Substitutions in a minibinder against a DUF192 domain-containing protein

The surface to be covered is a patch of beta strands and adjoining loops on a DUF192 domain-containing protein from Burkholderiaceae. It mixes aromatic and aliphatic side chains with polar and charged ones, and its intended partner is a minibinder of 65 residues.

Target sequence: MRFACLKVEGRDAGISVSITQTVRERMRGLLGRDSLPAGEALLLERCGSVHTFGMRFEIDVLFLDRRERVVAIHHDVRKHRVLFNLRAVHTLEMPAGAARARGLAVGDCLVFEAAS

Starting binder sequence: MFFEVLEDLVLELAEENDGNIELDAEEMSELVDRAEEISGEGVEREDYEERVDDSFARVHEDLNQ

Backbone model:
């Protein structure tokens, strides 16, 4: 797992992003967790299809294209869903409501800046 | 040929929805039912969520080559 800071349209969003590195990390995602704290997010690289089977809480799902631009936002995704976006190259998972709280919109350019 | 039919239905669904899909459990069950009807084969219901998710992932991979 790698870690980054999220920037939205060049501004620091105050969000710490965990970035999956292995197939096991991508497949596990947020399973087994009771929550995702405010100010945290999970980025699934090379991922345009996600599911919430076995999830214990709701999330916001943002699909990102190759240039890390937001192409779709699914707010408050309940468990037992499958989401797919044809244009997506990466998927960002956030606590439910976080996308609205941060003013994220379709078309926004995201940058994941390594925490070094 | 159940899974081949399911993958074709997933592709059709993606094209009909401008490439952006969210399905709940009832909609997934309907998709599986349609694939069973077309293929003439059935699947165990406890497995369908995983199989539907796999079909979406395969379609996404194929379309983004």
């Amino acid at each position: 797992m790698r870690f980054a800071c999220l920037k939205v349209e060049g501004r620091d969003a105050g969000i710490s992003v965990s970035i999956t590195q292995t197939v096991r990390e991508r497949m596990r995602g947020l399973l087994g967790r009771d929550s995702l704290p405010a100010g945290e997010a999970l980025l699934l690289e090379r991922c345009g299809s996600v599911h919430t089977f076995g999830m214990r809480f709701e999330i916001d799902v943002l699909f990102l294209d190759r240039r890390e631009r937001v192409v779709a936002i699914h707010h408050d995704v309940r468990k037992h869903r499958v989401l797919f976006n044809l244009r997506a190259v990466h998927t960002l998972e956030m606590p439910a409501g976080a996308a609205r709280a941060r003013g994220l919109a379709v078309g926004d350019c995201l940058v994941f800046e390594a925490a070094s | 040929m159940f899974f081949e039919v399911l993958e074709d239905l997933v592709l059709e669904l993606a094209e009909e929805n401008d490439g952006n899909i969210e399905l709940d459990a009832e909609e997934m069950s309907e998709l599986v039912d349609r694939a069973e009807e077309i293929s003439g084969e059935g699947v165990e219901r406890e497995d369908y969520e995983e199989r539907v998710d796999d079909s979406f992932a395969r379609v996404h991979e194929d379309l983004n080559q």

All structures here are models, and every effect on binding is a computed estimate that no experiment has tested. Each mutant carries one substitution in the binder and is compared with the reference, the best design up to that point. The first reference is the starting design, which cannot be placed reliably on the target.

Q: How does F56T, in the binder's third helix, look for binding?

A: Poor; predicted binding deteriorates. A large aromatic side chain gives way to a small, polar, beta-branched one that generally suits helices less well. Neither design has a dependable position on the target, so no contact can account for the result. Phe56 stays.

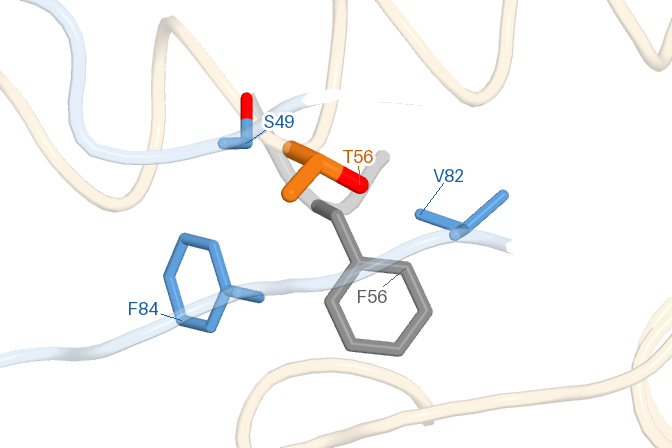
F56T, with the old side chain in gray, the new one in orange, and target Ser49, Val82 and Phe84 in blue. Here and below, any dashes link polar atoms that lie close in one sampled model; the description keeps to bonds found in a majority of the models.

Q: Is F56D, at the same position, bad news for binding?

A: Yes, the prediction is bad news. The binder again lacks a trustworthy placement. Aspartate and threonine both remove a large hydrophobic surface, which may be their shared cost, whether to the binder's fold or to its association with the target. The reference is unchanged.

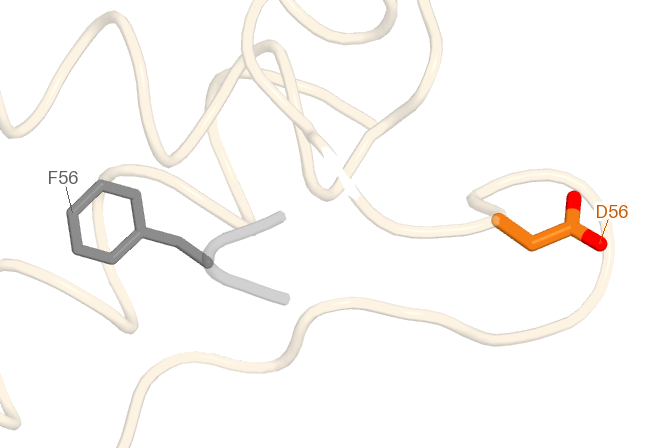
F56D, with the old binder laid onto the new pose and no target residue near enough to draw.

Q: What is L23P, in the binder's strand, likely to do to binding?

A: Likely diminish it. Proline lacks the backbone NH used in strand pairing and restricts the shape of the chain. That is a plausible cause, though without a reliable complex there are no contacts to check it against. Leu23 is retained.

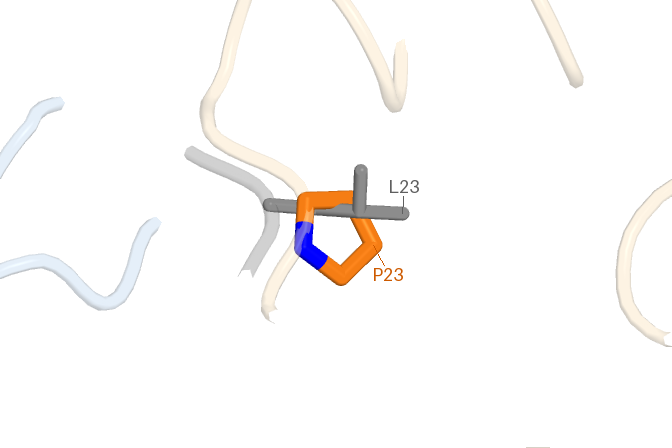
L23P, with the old binder superposed on the new pose and no target residue within drawing range.

Q: What consequence does D53Y, in the third helix, have for binding to the target?

A: Predicted binding becomes much stronger. With Asp53 the binder has no settled position, whereas Tyr53 rests against target Ser49, Val50, His51, Phe53 and Val82. A broad aromatic ring probably suits this largely nonpolar and aromatic patch better than a short carboxylate, which is costly to take out of water. This mutant becomes the reference.

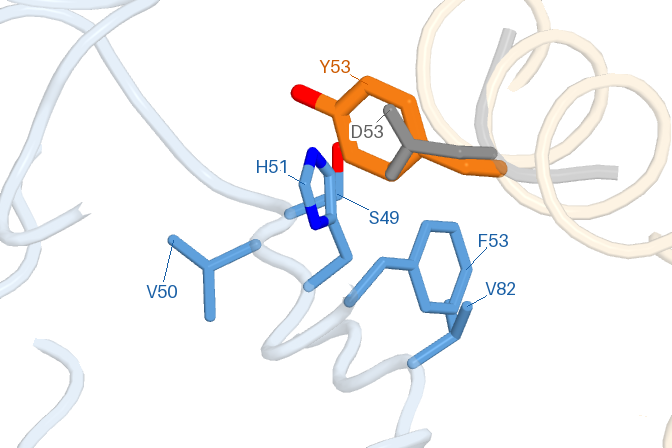
D53Y beside target Ser49, Val50, His51, Phe53 and Val82.

Q: Is binding diminished in the N64G mutant, altered near the end of the third helix?

A: Yes, greatly diminished in the model. Binder Asn64 hydrogen-bonds to the backbone of target Leu86, while Gly64 only grazes target Arg66. Binder His60 also loses its hydrogen bond to the backbone of target Asn85, which suggests that the asparagine helps hold this end of the helix in place. Asn64 stays.

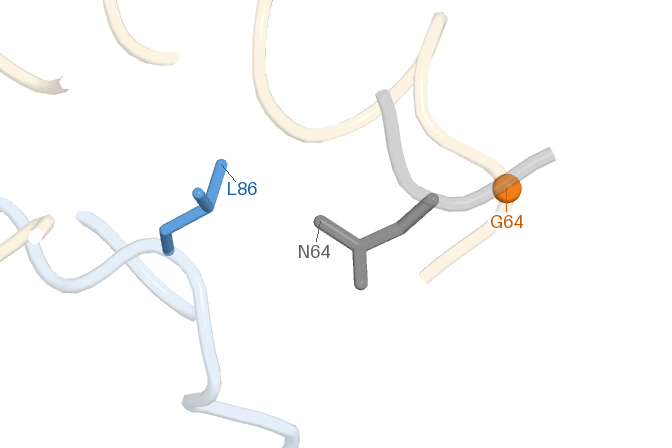
N64G shown with target Leu86.

Q: How does F56W look for binding?

A: Very poor; modeled binding deteriorates sharply. Binder Phe56 lies against target Val82 and Phe84, but Trp56 meets target Phe53 and Val82, and the whole binder shifts. Binder Leu11, Ala14 and Asn20 gain contacts with target Phe84, Leu86 and Asn85, respectively. However, binder Glu49 loses its contact with target Phe53 and its hydrogen bond to target His80, and binder Tyr53 parts from target Ser49. The larger ring seems not to fit without disturbing its neighbors, and it is not carried forward.

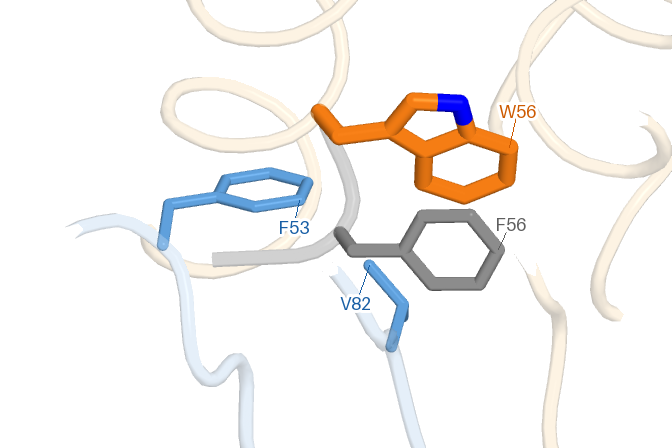
F56W with target Phe53 and Val82, the old binder laid onto the new pose.

Q: Is A14V, in the first helix, bad news for binding?

A: No, it is good news, with stronger binding predicted. Both alanine and valine touch target Phe84. Valine's extra methyl groups may cover that ring more fully, although the unchanged partner leaves this an inference. The new reference carries A14V/D53Y.

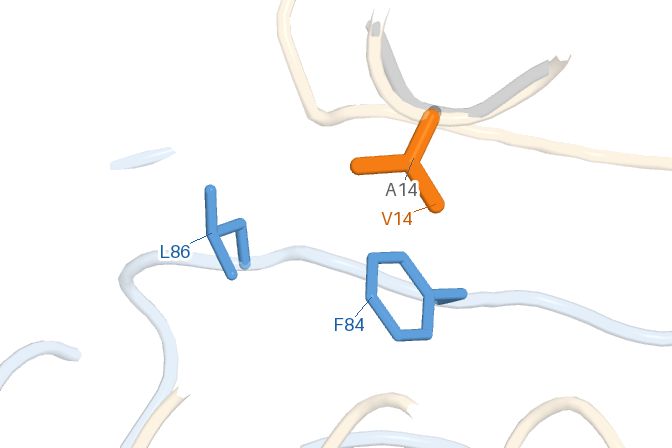
A14V beside target Phe84 and Leu86.

Q: What is F56Y likely to do to binding?

A: Likely diminish it, and by a lot. Binder Tyr56 keeps the contacts that phenylalanine makes with target Val82 and Phe84, but the backbone hydrogen bond between binder Ala25 and target His80 disappears. The added hydroxyl may be hard to accommodate in this nonpolar spot, with strain felt elsewhere in the interface. Phe56 is kept.

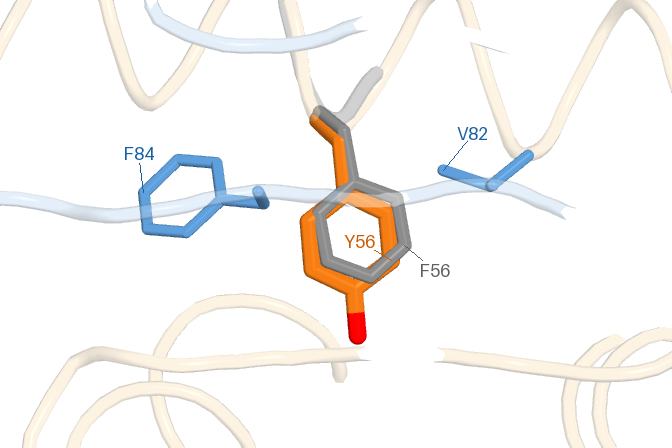
F56Y beside target Val82 and Phe84.

Q: What consequence does E49K, a charge reversal in the third helix, have for binding?

A: Essentially none; computed binding is about the same. Binder Glu49 touches target Phe53 and hydrogen-bonds to target His80, whereas Lys49 leans on both without that bond. A salt bridge also appears between binder Glu22 and target Arg81. These changes may offset each other, or the charge here may matter little. The reference keeps Glu49.

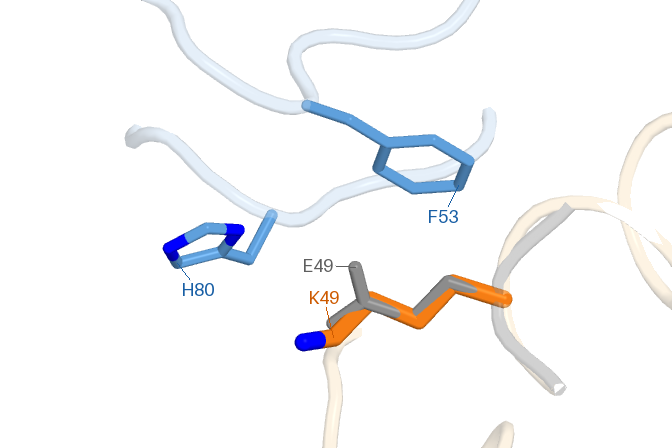
E49K shown with target Phe53 and His80.

Q: Is binding to the target diminished in the N64W mutant?

A: Yes, it is predicted to be diminished. Like asparagine, binder Trp64 hydrogen-bonds to the backbone of target Leu86. It also reaches target Arg87 and Val89, while binder Val14 picks up target Leu86. These added contacts do not explain the decline, though the bulky ring may sit awkwardly against the target loop. Asn64 remains.

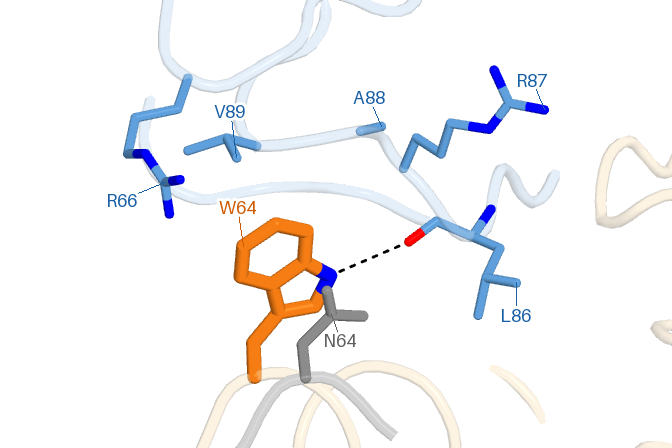
N64W with target Arg66, Leu86, Arg87, Ala88 and Val89.

Q: How does I21V, in the binder's strand, look for binding?

A: Unremarkable, with predicted binding about unchanged. Either residue forms a backbone-to-backbone hydrogen bond with target Phe84 and nestles against it. Both are beta-branched and suit a strand, so losing one carbon apparently costs little. A salt bridge forms between binder Glu22 and target Arg81, without a net benefit. Ile21 stays.

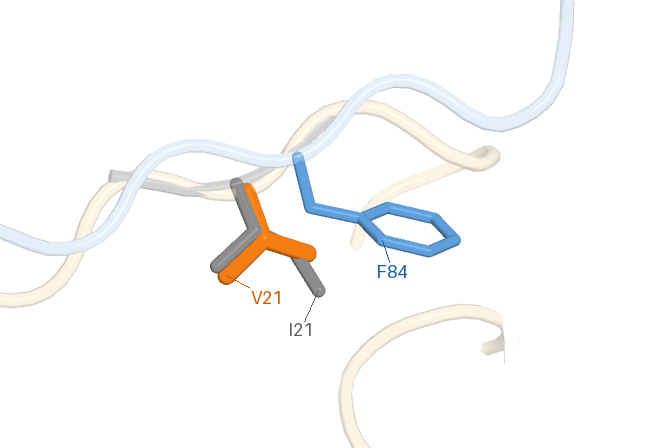
I21V beside target Phe84.

Q: Is Y53F bad news for binding?

A: No, the prediction is neither good nor bad. In the current reference, binder Tyr53 hydrogen-bonds to the backbone of target Ser49. Phenylalanine gives up that bond but still contacts target Ser49, Val50, His51, Phe53 and Val82. Because only the hydroxyl is removed, the comparison suggests that the ring supplies most of this position's value. The reference retains Tyr53.

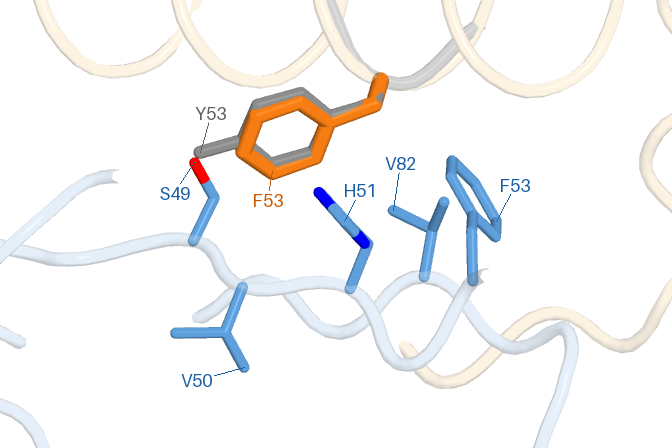
Y53F with target Ser49, Val50, His51, Phe53 and Val82.

Q: What is E22H, in the binder's strand, likely to do to binding?

A: Likely next to nothing. Binder Glu22 hydrogen-bonds to target His74 and touches target Leu83. His22 does both and adds packing against target His74, Val77 and Arg81. Histidine appears to be an adequate polar replacement whose wider contact brings no advantage, so Glu22 stays.

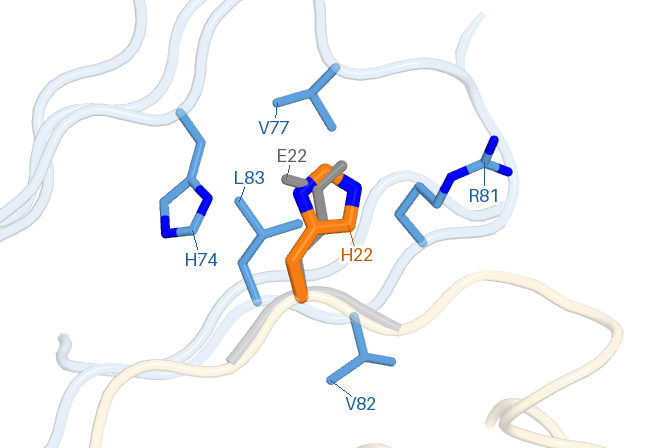
E22H with target His74, Val77, Arg81, Val82 and Leu83.

Q: What consequence does L63F, late in the third helix, have for binding?

A: Modeled binding becomes weaker. Leucine and phenylalanine both meet target Leu86, and in the mutant binder Val14 and His60 touch it too. The contacts offer no clear reason for the loss; perhaps the rigid ring fits less comfortably than the smaller aliphatic chain. Leu63 is retained.

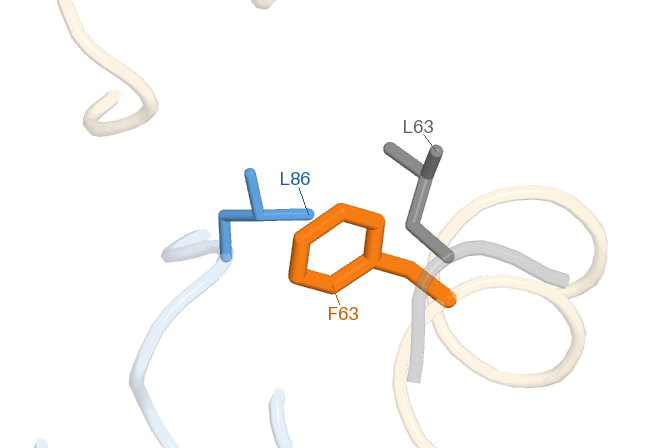
L63F beside target Leu86.

Q: Is binding diminished in the N64F mutant?

A: Yes, the predicted loss is large. Binder Phe64 touches target Leu86, as binder Val14 now does, but the hydrogen bond from Asn64 to that residue's backbone is gone. So are the bonds from binder Tyr53 and His60 to the backbones of target Ser49 and Asn85, respectively. Glycine and phenylalanine both lose the bonds at positions 60 and 64 and cost more than tryptophan, which keeps them, so this polar attachment probably matters. Asn64 stays.

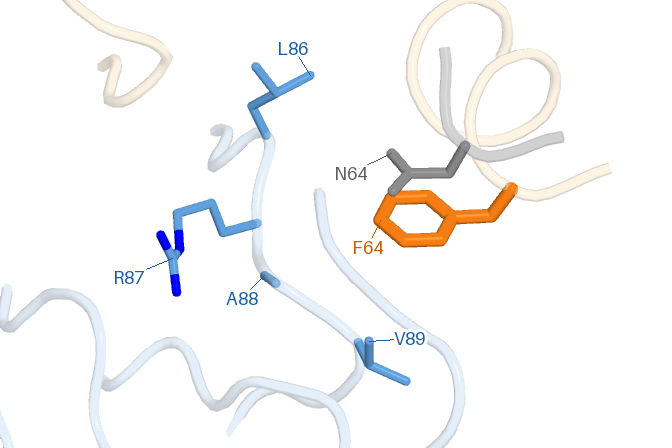
N64F with target Leu86, Arg87, Ala88 and Val89.

Q: How does E49M look for binding?

A: Unremarkable, with little change expected. Binder Met49 lies against target Phe53 and His80, giving up glutamate's hydrogen bond to the histidine, and binder Glu50 gains contact with target Phe53. Negative, positive and neutral side chains fare alike at position 49, suggesting that reach may count for more than charge. The reference is unchanged.

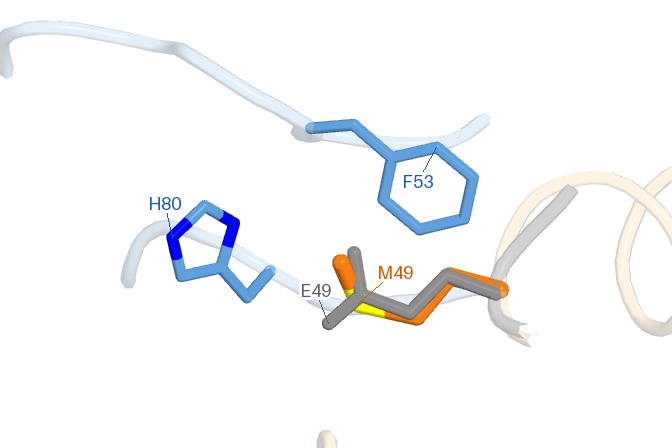
E49M beside target Phe53 and His80.

The best design overall is A14V/D53Y. It is predicted to bind far better than the starting design, and its interface is modeled with confidence.

Final binder sequence: MFFEVLEDLVLELVEENDGNIELDAEEMSELVDRAEEISGEGVEREDYEERVYDSFARVHEDLNQ

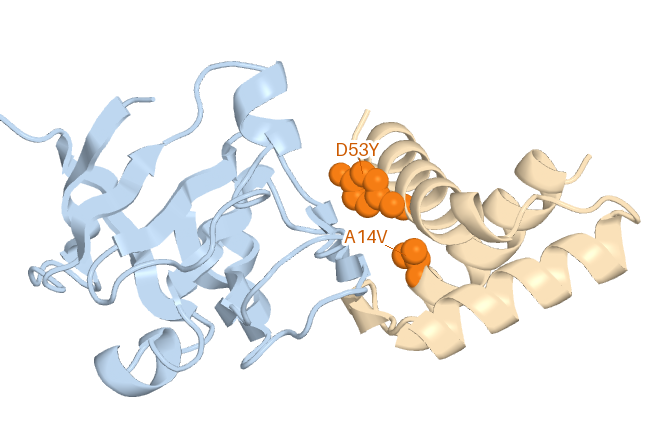
The whole final complex, with the target in pale blue, the binder in pale orange and the side chains of A14V/D53Y as orange spheres.

Against this target, the predictions favor a binder that pairs a strand with the target's own and supports it with hydrophobic side chains from helices. Binder Gly19, Ile21, Leu23 and Ala25 make backbone hydrogen bonds with target Leu86, Phe84, Val82 and His80, respectively. The largest predicted gain comes from an aromatic ring at binder position 53, where tyrosine and phenylalanine serve about equally. Beside target Phe84, the models prefer valine to alanine at binder position 14, and phenylalanine at 56. Beside target Leu86, they favor leucine at binder position 63 and asparagine at 64, which joins binder His60 in hydrogen-bonding to the target backbone.

The predictions leave room for isoleucine or valine at binder position 21, glutamate or histidine at 22, and glutamate, lysine or methionine at 49. They argue against tryptophan or tyrosine at 56, phenylalanine at 63, and glycine or a bulky aromatic at 64, even where the larger residue adds contacts. Proline at 23 and threonine or aspartate at 56 are also disfavored, though that evidence comes from designs with no reliable placement on the target.